User: An aspartate on a loop of the target, a Paenibacillus serine protease, faces a pair of serines on a nanobody. I'd like to go through swaps in that binder, one mutant at a time.

Target sequence: MSYFAITQDSRITDAVHLLGDAQMIKKILEQDIIGKRDEILHFDVKPNPGNEYMDYIESHLPIISNRLKQLWLRYDPKLFFKPVILLDQTVMRQEMYWLLIPDLIDCLASASAFHKNGTVKHLVLDRQKIGNCKVFKVAGLIERMIVIRLDVVESMLRRGFTGFQLCKVEMENG

Starting nanobody: QVQLQESGGGLVQAGGSLRLSCAASGNTSVLYFIGWYRQAPGKEREFVAAILKSGSARYADSVKGRFTISRDNAKNTVYLQMNSLKPEDTAVYYCASPDLGYWGQGTQVTVSS

The two are predicted to dock like this:
Amino acid sequence: MSYFAITQDSRITDAVHLLGDAQMIKKILEQDIIGKRDEILHFDVKPNPGNEYMDYIESHLPIISNRLKQLWLRYDPKLFFKPVILLDQTVMRQEMYWLLIPDLIDCLASASAFHKNGTVKHLVLDRQKIGNCKVFKVAGLIERMIVIRLDVVESMLRRGFTGFQLCKVEMENG
Amino acid sequence: QVQLQESGGGLVQAGGSLRLSCAASGNTSVLYFIGWYRQAPGKEREFVAAILKSGSARYADSVKGRFTISRDNAKNTVYLQMNSLKPEDTAVYYCASPDLGYWGQGTQVTVSS
Repeated sequence: MSYFAITQDSRITDAVHLLGDAQMIKKILEQDIIGKRDEILHFDVKPNPGNEYMDYIESHLPIISNRLKQLWLRYDPKLFFKPVILLDQTVMRQEMYWLLIPDLIDCLASASAFHKNGTVKHLVLDRQKIGNCKVFKVAGLIERMIVIRLDVVESMLRRGFTGFQLCKVEMENG
Repeated sequence: QVQLQESGGGLVQAGGSLRLSCAASGNTSVLYFIGWYRQAPGKEREFVAAILKSGSARYADSVKGRFTISRDNAKNTVYLQMNSLKPEDTAVYYCASPDLGYWGQGTQVTVSS
């Protein structure tokens, strides 16, 4: 079974960009780790007439469109999402998105290599430690690394979702 | 809301040992990944060791076999046992949760030849 790291598609230069200060982002990331909150998050977006509202946005946080959330829940009903409202007050536009709050999985393989500063140089995951997880965050990395299973990827590609890049993750079968 | 405080640094002769402590306070349940980093004068900060809530540990190659990281979740404290110290281990040692951007103030370790 293959797994893929998902990131925002960097080739989309007009991708909508969330505004927020460093302290607000840090507080949200803490809540992302602690668990579930019913609070609806609100972000202003950087005004740009060409703003593209893609299915996968990682401007500071991994937020996804409602249609992508519905797809991911079909594959993993236990996934948790917080509602997010994106506001473009210059054109009075409001869009519903969802912040992914993924499970943290301790699945690093010993073959992974790291730079001297601790950032990942070569990522290898232990297939046995992943189990049946389909959408998850790799624990123990400085970088945010969201990983999705091949069956979810294939479904996303068949249905024409946009705004993401995929990189196959090397696996160690333990 | 998370504060990290290092202790246990000092002066030691080469070949000696020190044990560093990192006490975490505040909303400590968010701290899944805690590590030790060090910075010598004029050098970039480098990774030393890290431990996950699961107990999994990772070490820089330069300290493998000499340093041991451990965690006491009841005390919200992470330890770095440093054995067979070398002059090149001299640095300010920082406790950190870098994925969340929390850093301690640092503790000086000096290893004399």

Expert: Every structure and outcome here comes from computation, with nothing measured at the bench. Numbering runs sequentially along each chain, without an antibody scheme. Each mutant is built on, and compared with, the best design so far, called the reference.

User: In the binder's CDR3, L100 rests against target I33. What's the predicted verdict on L100I?

Expert: Favorable: stronger predicted binding, so L100I enters the reference. The isoleucine only grazes target K26, and binder N27 loses target I34. These contacts don't explain the gain.

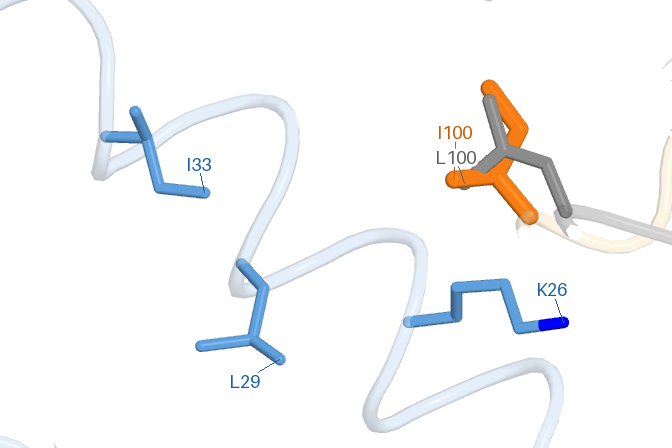
L100I near target K26, L29 and I33, with the old side chain gray, the new one orange and target residues blue. Dashes in these pictures mark polar contacts in a single prediction; the text follows the consensus of the predictions, so the two can differ.

User: S56 in CDR2 hydrogen-bonds to that aspartate, target D106. True or false: S56K would cost predicted binding.

Expert: True, the model shows a large loss. Lysine forms a salt bridge with D106 and bonds to the target's L108 backbone, but sits near the positive target K129. Binder L52 also loses target A139 and G140. Repulsion and lost packing probably outweigh the new bonds.

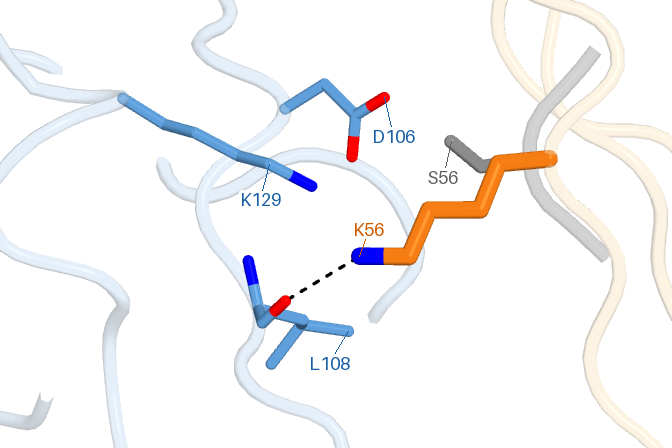
S56K with target D106, L108 and K129.

User: N27 in CDR1 just brushes target E30. Would trading the reference for N27R improve our hit?

Expert: Yes, a predicted improvement, and N27R is kept alongside L100I. Arginine makes a salt bridge with E30, bonds to its backbone and lies against target I34, although binder E46 loses its packing with target K116. A long, positive side chain seems to suit this acidic spot on the helix.

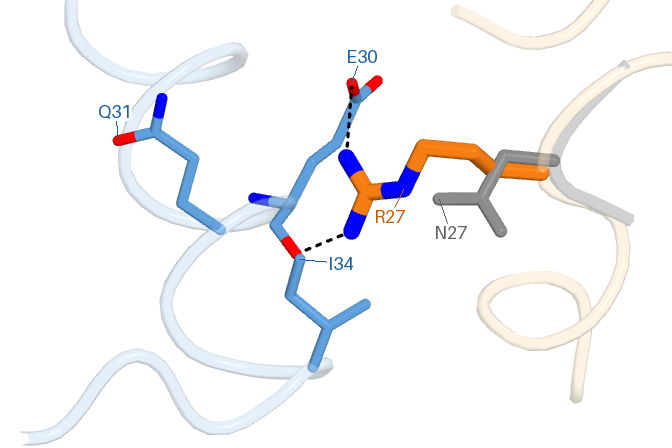
N27R with target E30, Q31 and I34.

User: R58 in CDR2 leans on target F114. Would R58K disrupt the modelled binding?

Expert: Yes, predicted binding is badly disrupted, and the model cannot place the binder reliably. Lysine keeps the charge, so what matters may be arginine's flat guanidinium group, which can stack on an aromatic ring.

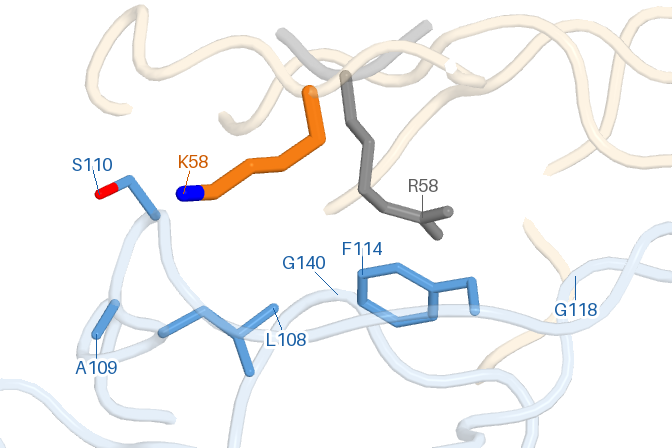
R58K with target F114 and nearby L108, G118 and G140.

User: And the verdict on R58I, at that same contact with F114?

Expert: Unfavorable: far weaker predicted binding, again without a trustworthy pose. A short hydrophobic side chain is apparently no substitute for arginine's reach and shape.

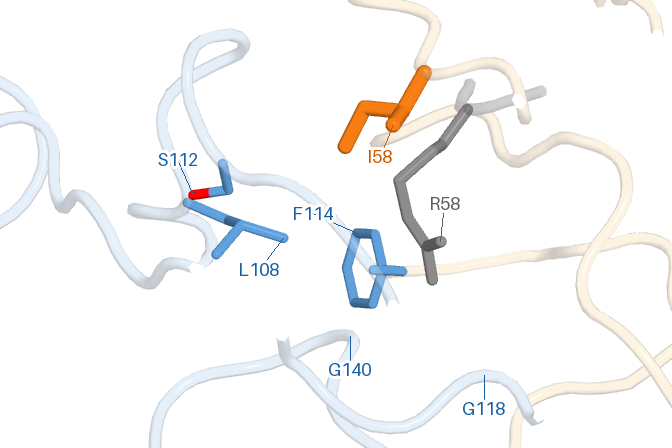
R58I with target F114 and nearby L108, S112 and G118.

User: F33 in CDR1 covers target G140, L141 and I142. True or false: F33L would cost predicted binding.

Expert: True, much of it is lost in the prediction, and no convincing complex emerges. Glycine leaves the target's backbone open, and a flat ring probably covers it better than a branched leucine.

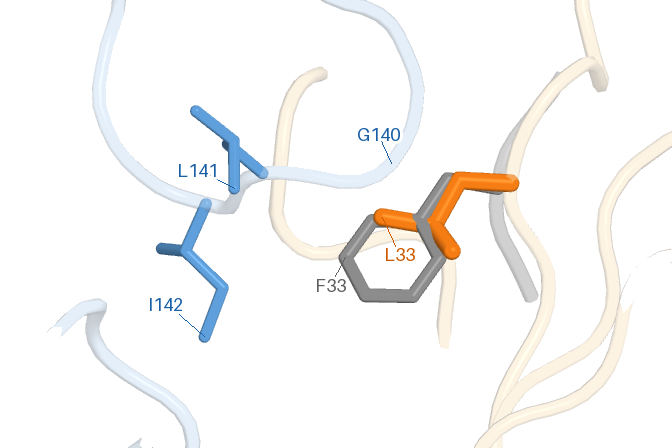
F33L with target G140, L141 and I142.

User: S54 in CDR2 also hydrogen-bonds to target D106. Would moving to S54R improve our hit?

Expert: No, a predicted setback. Arginine finds no lasting partner, while binder F33 loses target I142 and binder L52 loses target G140. Despite the complementary charge, it may be too long to engage an aspartate that serine already reaches.

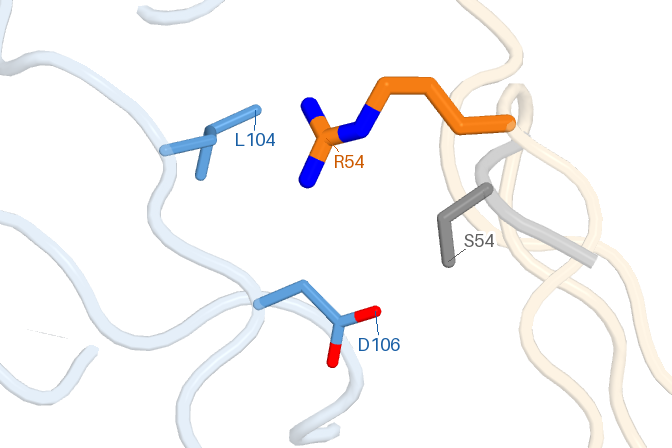
S54R with target L104 and D106.

User: Y32 in CDR1 sits against target L104 and A139. Would Y32L disrupt the modelled binding?

Expert: Yes, the prediction is much weaker. Leucine holds on to L104 but loses A139, which suggests that hydrophobic contact with L104 alone is not enough.

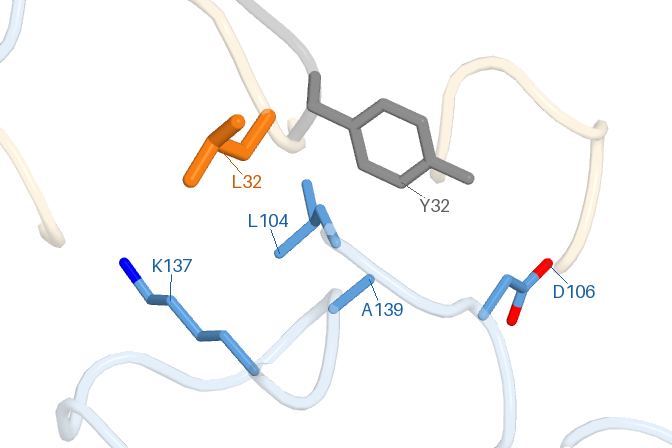
Y32L with target L104, D106, K137 and A139.

User: L52 in CDR2 nestles against target D106, A139 and G140. What's the verdict on L52I?

Expert: Unfavorable: much weaker predicted binding. Isoleucine retains only D106. Branching closer to the backbone may keep it from reaching A139 and G140 in this reference.

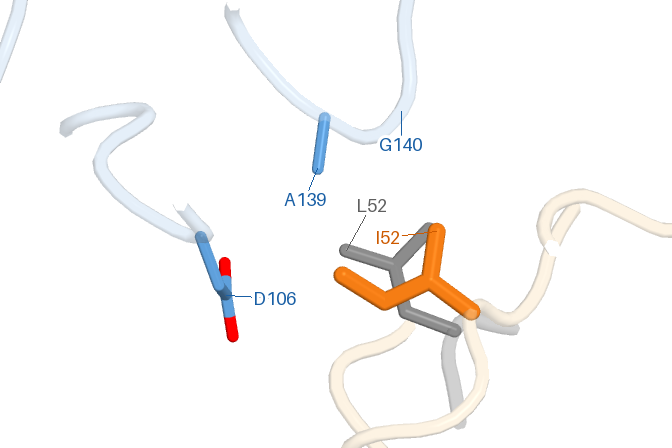
L52I with target D106, A139 and G140.

User: G101 in CDR3 hydrogen-bonds through its backbone to target K26. True or false: G101Y would cost predicted binding.

Expert: True, the computed loss is large. Tyrosine lies against target K26 and L29, but the backbone bond is gone. Glycine's small size and flexibility probably let the loop approach the helix closely enough to make it.

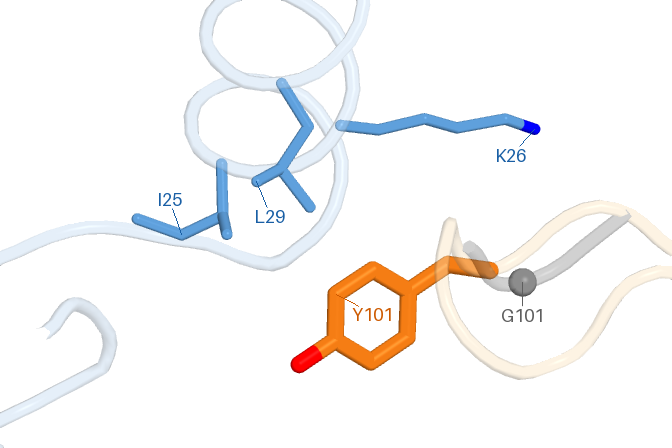
G101Y with target I25, K26 and L29.

User: Back to binder L52, against target D106, A139 and G140. Would L52P improve our hit?

Expert: No, a major predicted setback, with no dependable pose. Proline has less reach and constrains the backbone, which could distort the loop carrying binder S54 and S56.

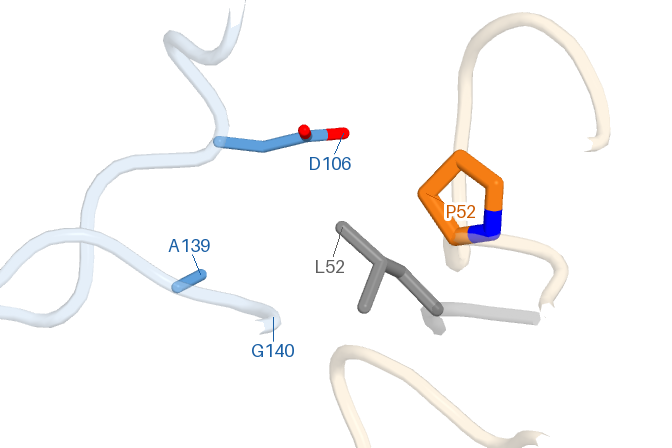
L52P with target D106, A139 and G140.

User: Would F33Y, at the binder's ring over target G140, L141 and I142, disrupt the modelled binding?

Expert: No, predicted binding looks undisturbed, though with no clear gain the reference keeps phenylalanine. Tyrosine touches the same residues more lightly. Set beside the leucine result, this suggests that the aromatic ring is what counts.

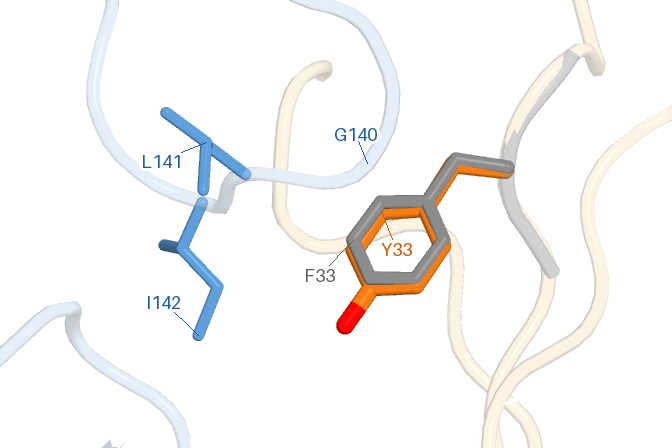
F33Y with target G140, L141 and I142.

User: P98 in CDR3 presses on target I142. What's the verdict on P98Q?

Expert: Unfavorable: far weaker predicted binding. Glutamine contacts target K137 and L141 and bonds to the backbone of V138, G140 and L141, while binder E46 regains target K116. But binder Y32 loses target A139, and binder F33 loses L141 and I142. The new bonds seem to come at the expense of more valuable packing.

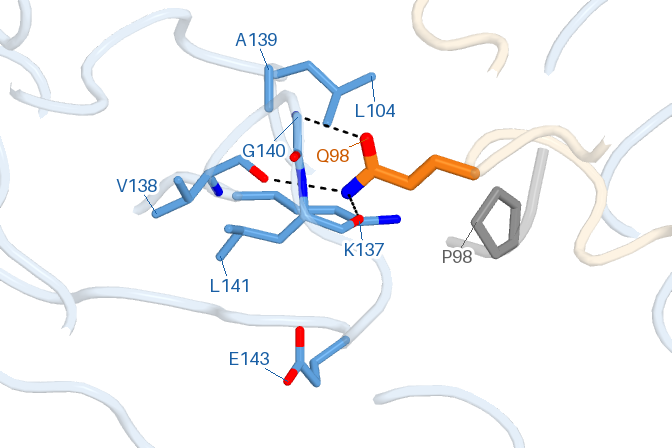
P98Q with target K137, V138, G140 and L141, the old binder laid onto the new pose.

User: Binder Y32 still touches target L104 and A139. True or false: Y32V would cost predicted binding.

Expert: True, predicted binding falls, though less than with leucine. Valine likewise keeps L104 and misses A139, and binder F33 slips off target L141 and I142. Losing A139 may loosen the hold on that whole loop.

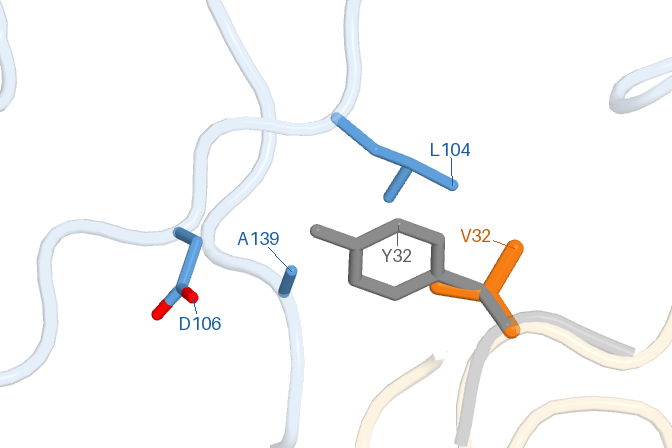
Y32V with target L104, D106 and A139.

User: Binder R27 pairs with target E30 and lies against I34. Would R27W improve our hit?

Expert: No, a severe predicted setback. Tryptophan settles on nothing in the target. It cannot form the salt bridge, so arginine's advantage probably comes from charge and flexible reach more than bulk.

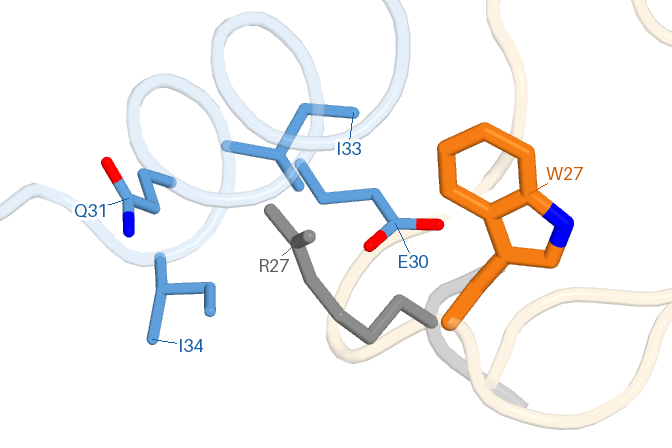
R27W with target E30, Q31, I33 and I34.

User: Would Y32D, replacing the binder's tyrosine against target L104 and A139, disrupt the modelled binding?

Expert: No, it enhances predicted binding, and Y32D joins the reference. Aspartate keeps both contacts and adds a hydrogen bond to the target's G140 backbone. Binder S54 now also packs against target D106, and binder D99 against target I142. A short hydrogen-bond acceptor seems to anchor this loop as leucine and valine cannot.

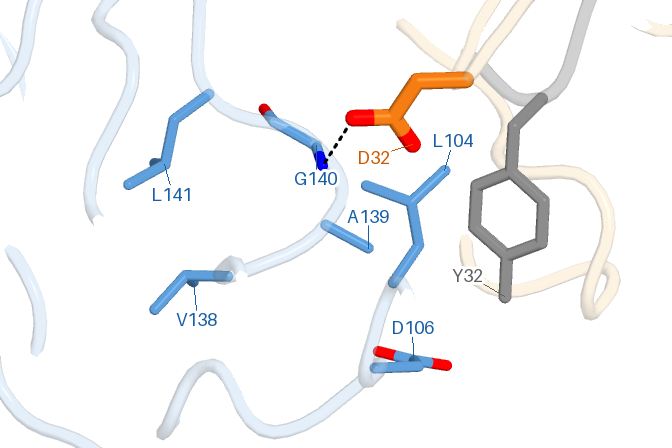
Y32D with target L104, A139 and G140.

User: With binder D32 in place, L52 still meets target D106, A139 and G140. What's the verdict on L52I now?

Expert: Indifferent: no real change in predicted binding, so leucine stays. Isoleucine keeps D106 and, this time, A139, though it loses G140 and binder S54 loses its packing against D106. Perhaps D32's bond to G140 steadies the loop enough to tolerate a swap that was costly before.

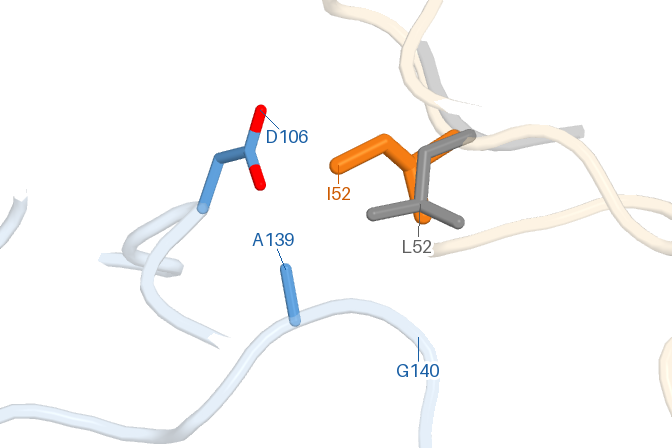
L52I in the D32 background, with target D106, A139 and G140.

User: Which design comes out best overall?

Expert: The one carrying N27R, Y32D and L100I. It is predicted to bind far better than the start, with a confidently modelled interface.

Final nanobody: QVQLQESGGGLVQAGGSLRLSCAASGRTSVLDFIGWYRQAPGKEREFVAAILKSGSARYADSVKGRFTISRDNAKNTVYLQMNSLKPEDTAVYYCASPDIGYWGQGTQVTVSS

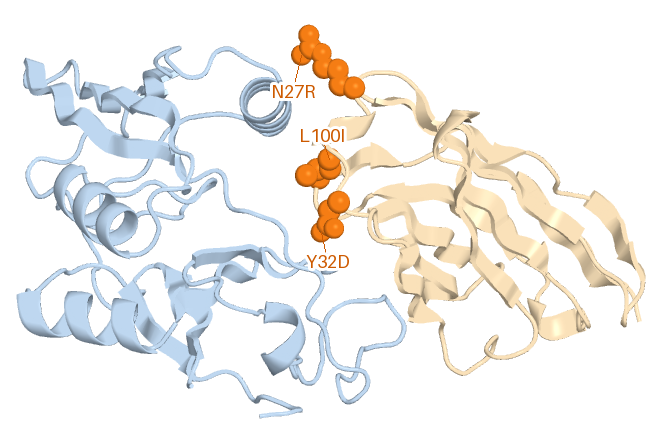
The final complex, with the target pale blue, the binder pale orange and side chains that differ from the start as orange spheres.

User: So what does this target want from a binder?

Expert: The predictions favor a close fit to the target loop from A139 to I142: aspartate at binder position 32 to bond with the backbone, an aromatic ring at 33, leucine at 52 and proline at 98. Isoleucine at 52 is tolerated in the D32 background. Around that core, they favor small serines at 54 and 56 for target D106 and arginine at 58 for target F114. Binder F47 adds a backbone bond to target K116, though no swap tests it.

Along the target helix, they favor isoleucine at binder position 100, which meets target L29 in the final model, and glycine at 101 for the bond to target K26. Arginine is preferred at 27, although its salt bridge with target E30 is absent from the final model, so that explanation remains tentative.

The swaps to avoid, by these predictions, put long positive side chains at binder positions 54 or 56, bulky rings at 27 or 101, leucine or valine at 32, leucine at 33, proline at 52, or lysine or isoleucine at 58. New hydrogen bonds are not expected to pay when they cost packing on the target's A139 to I142 loop.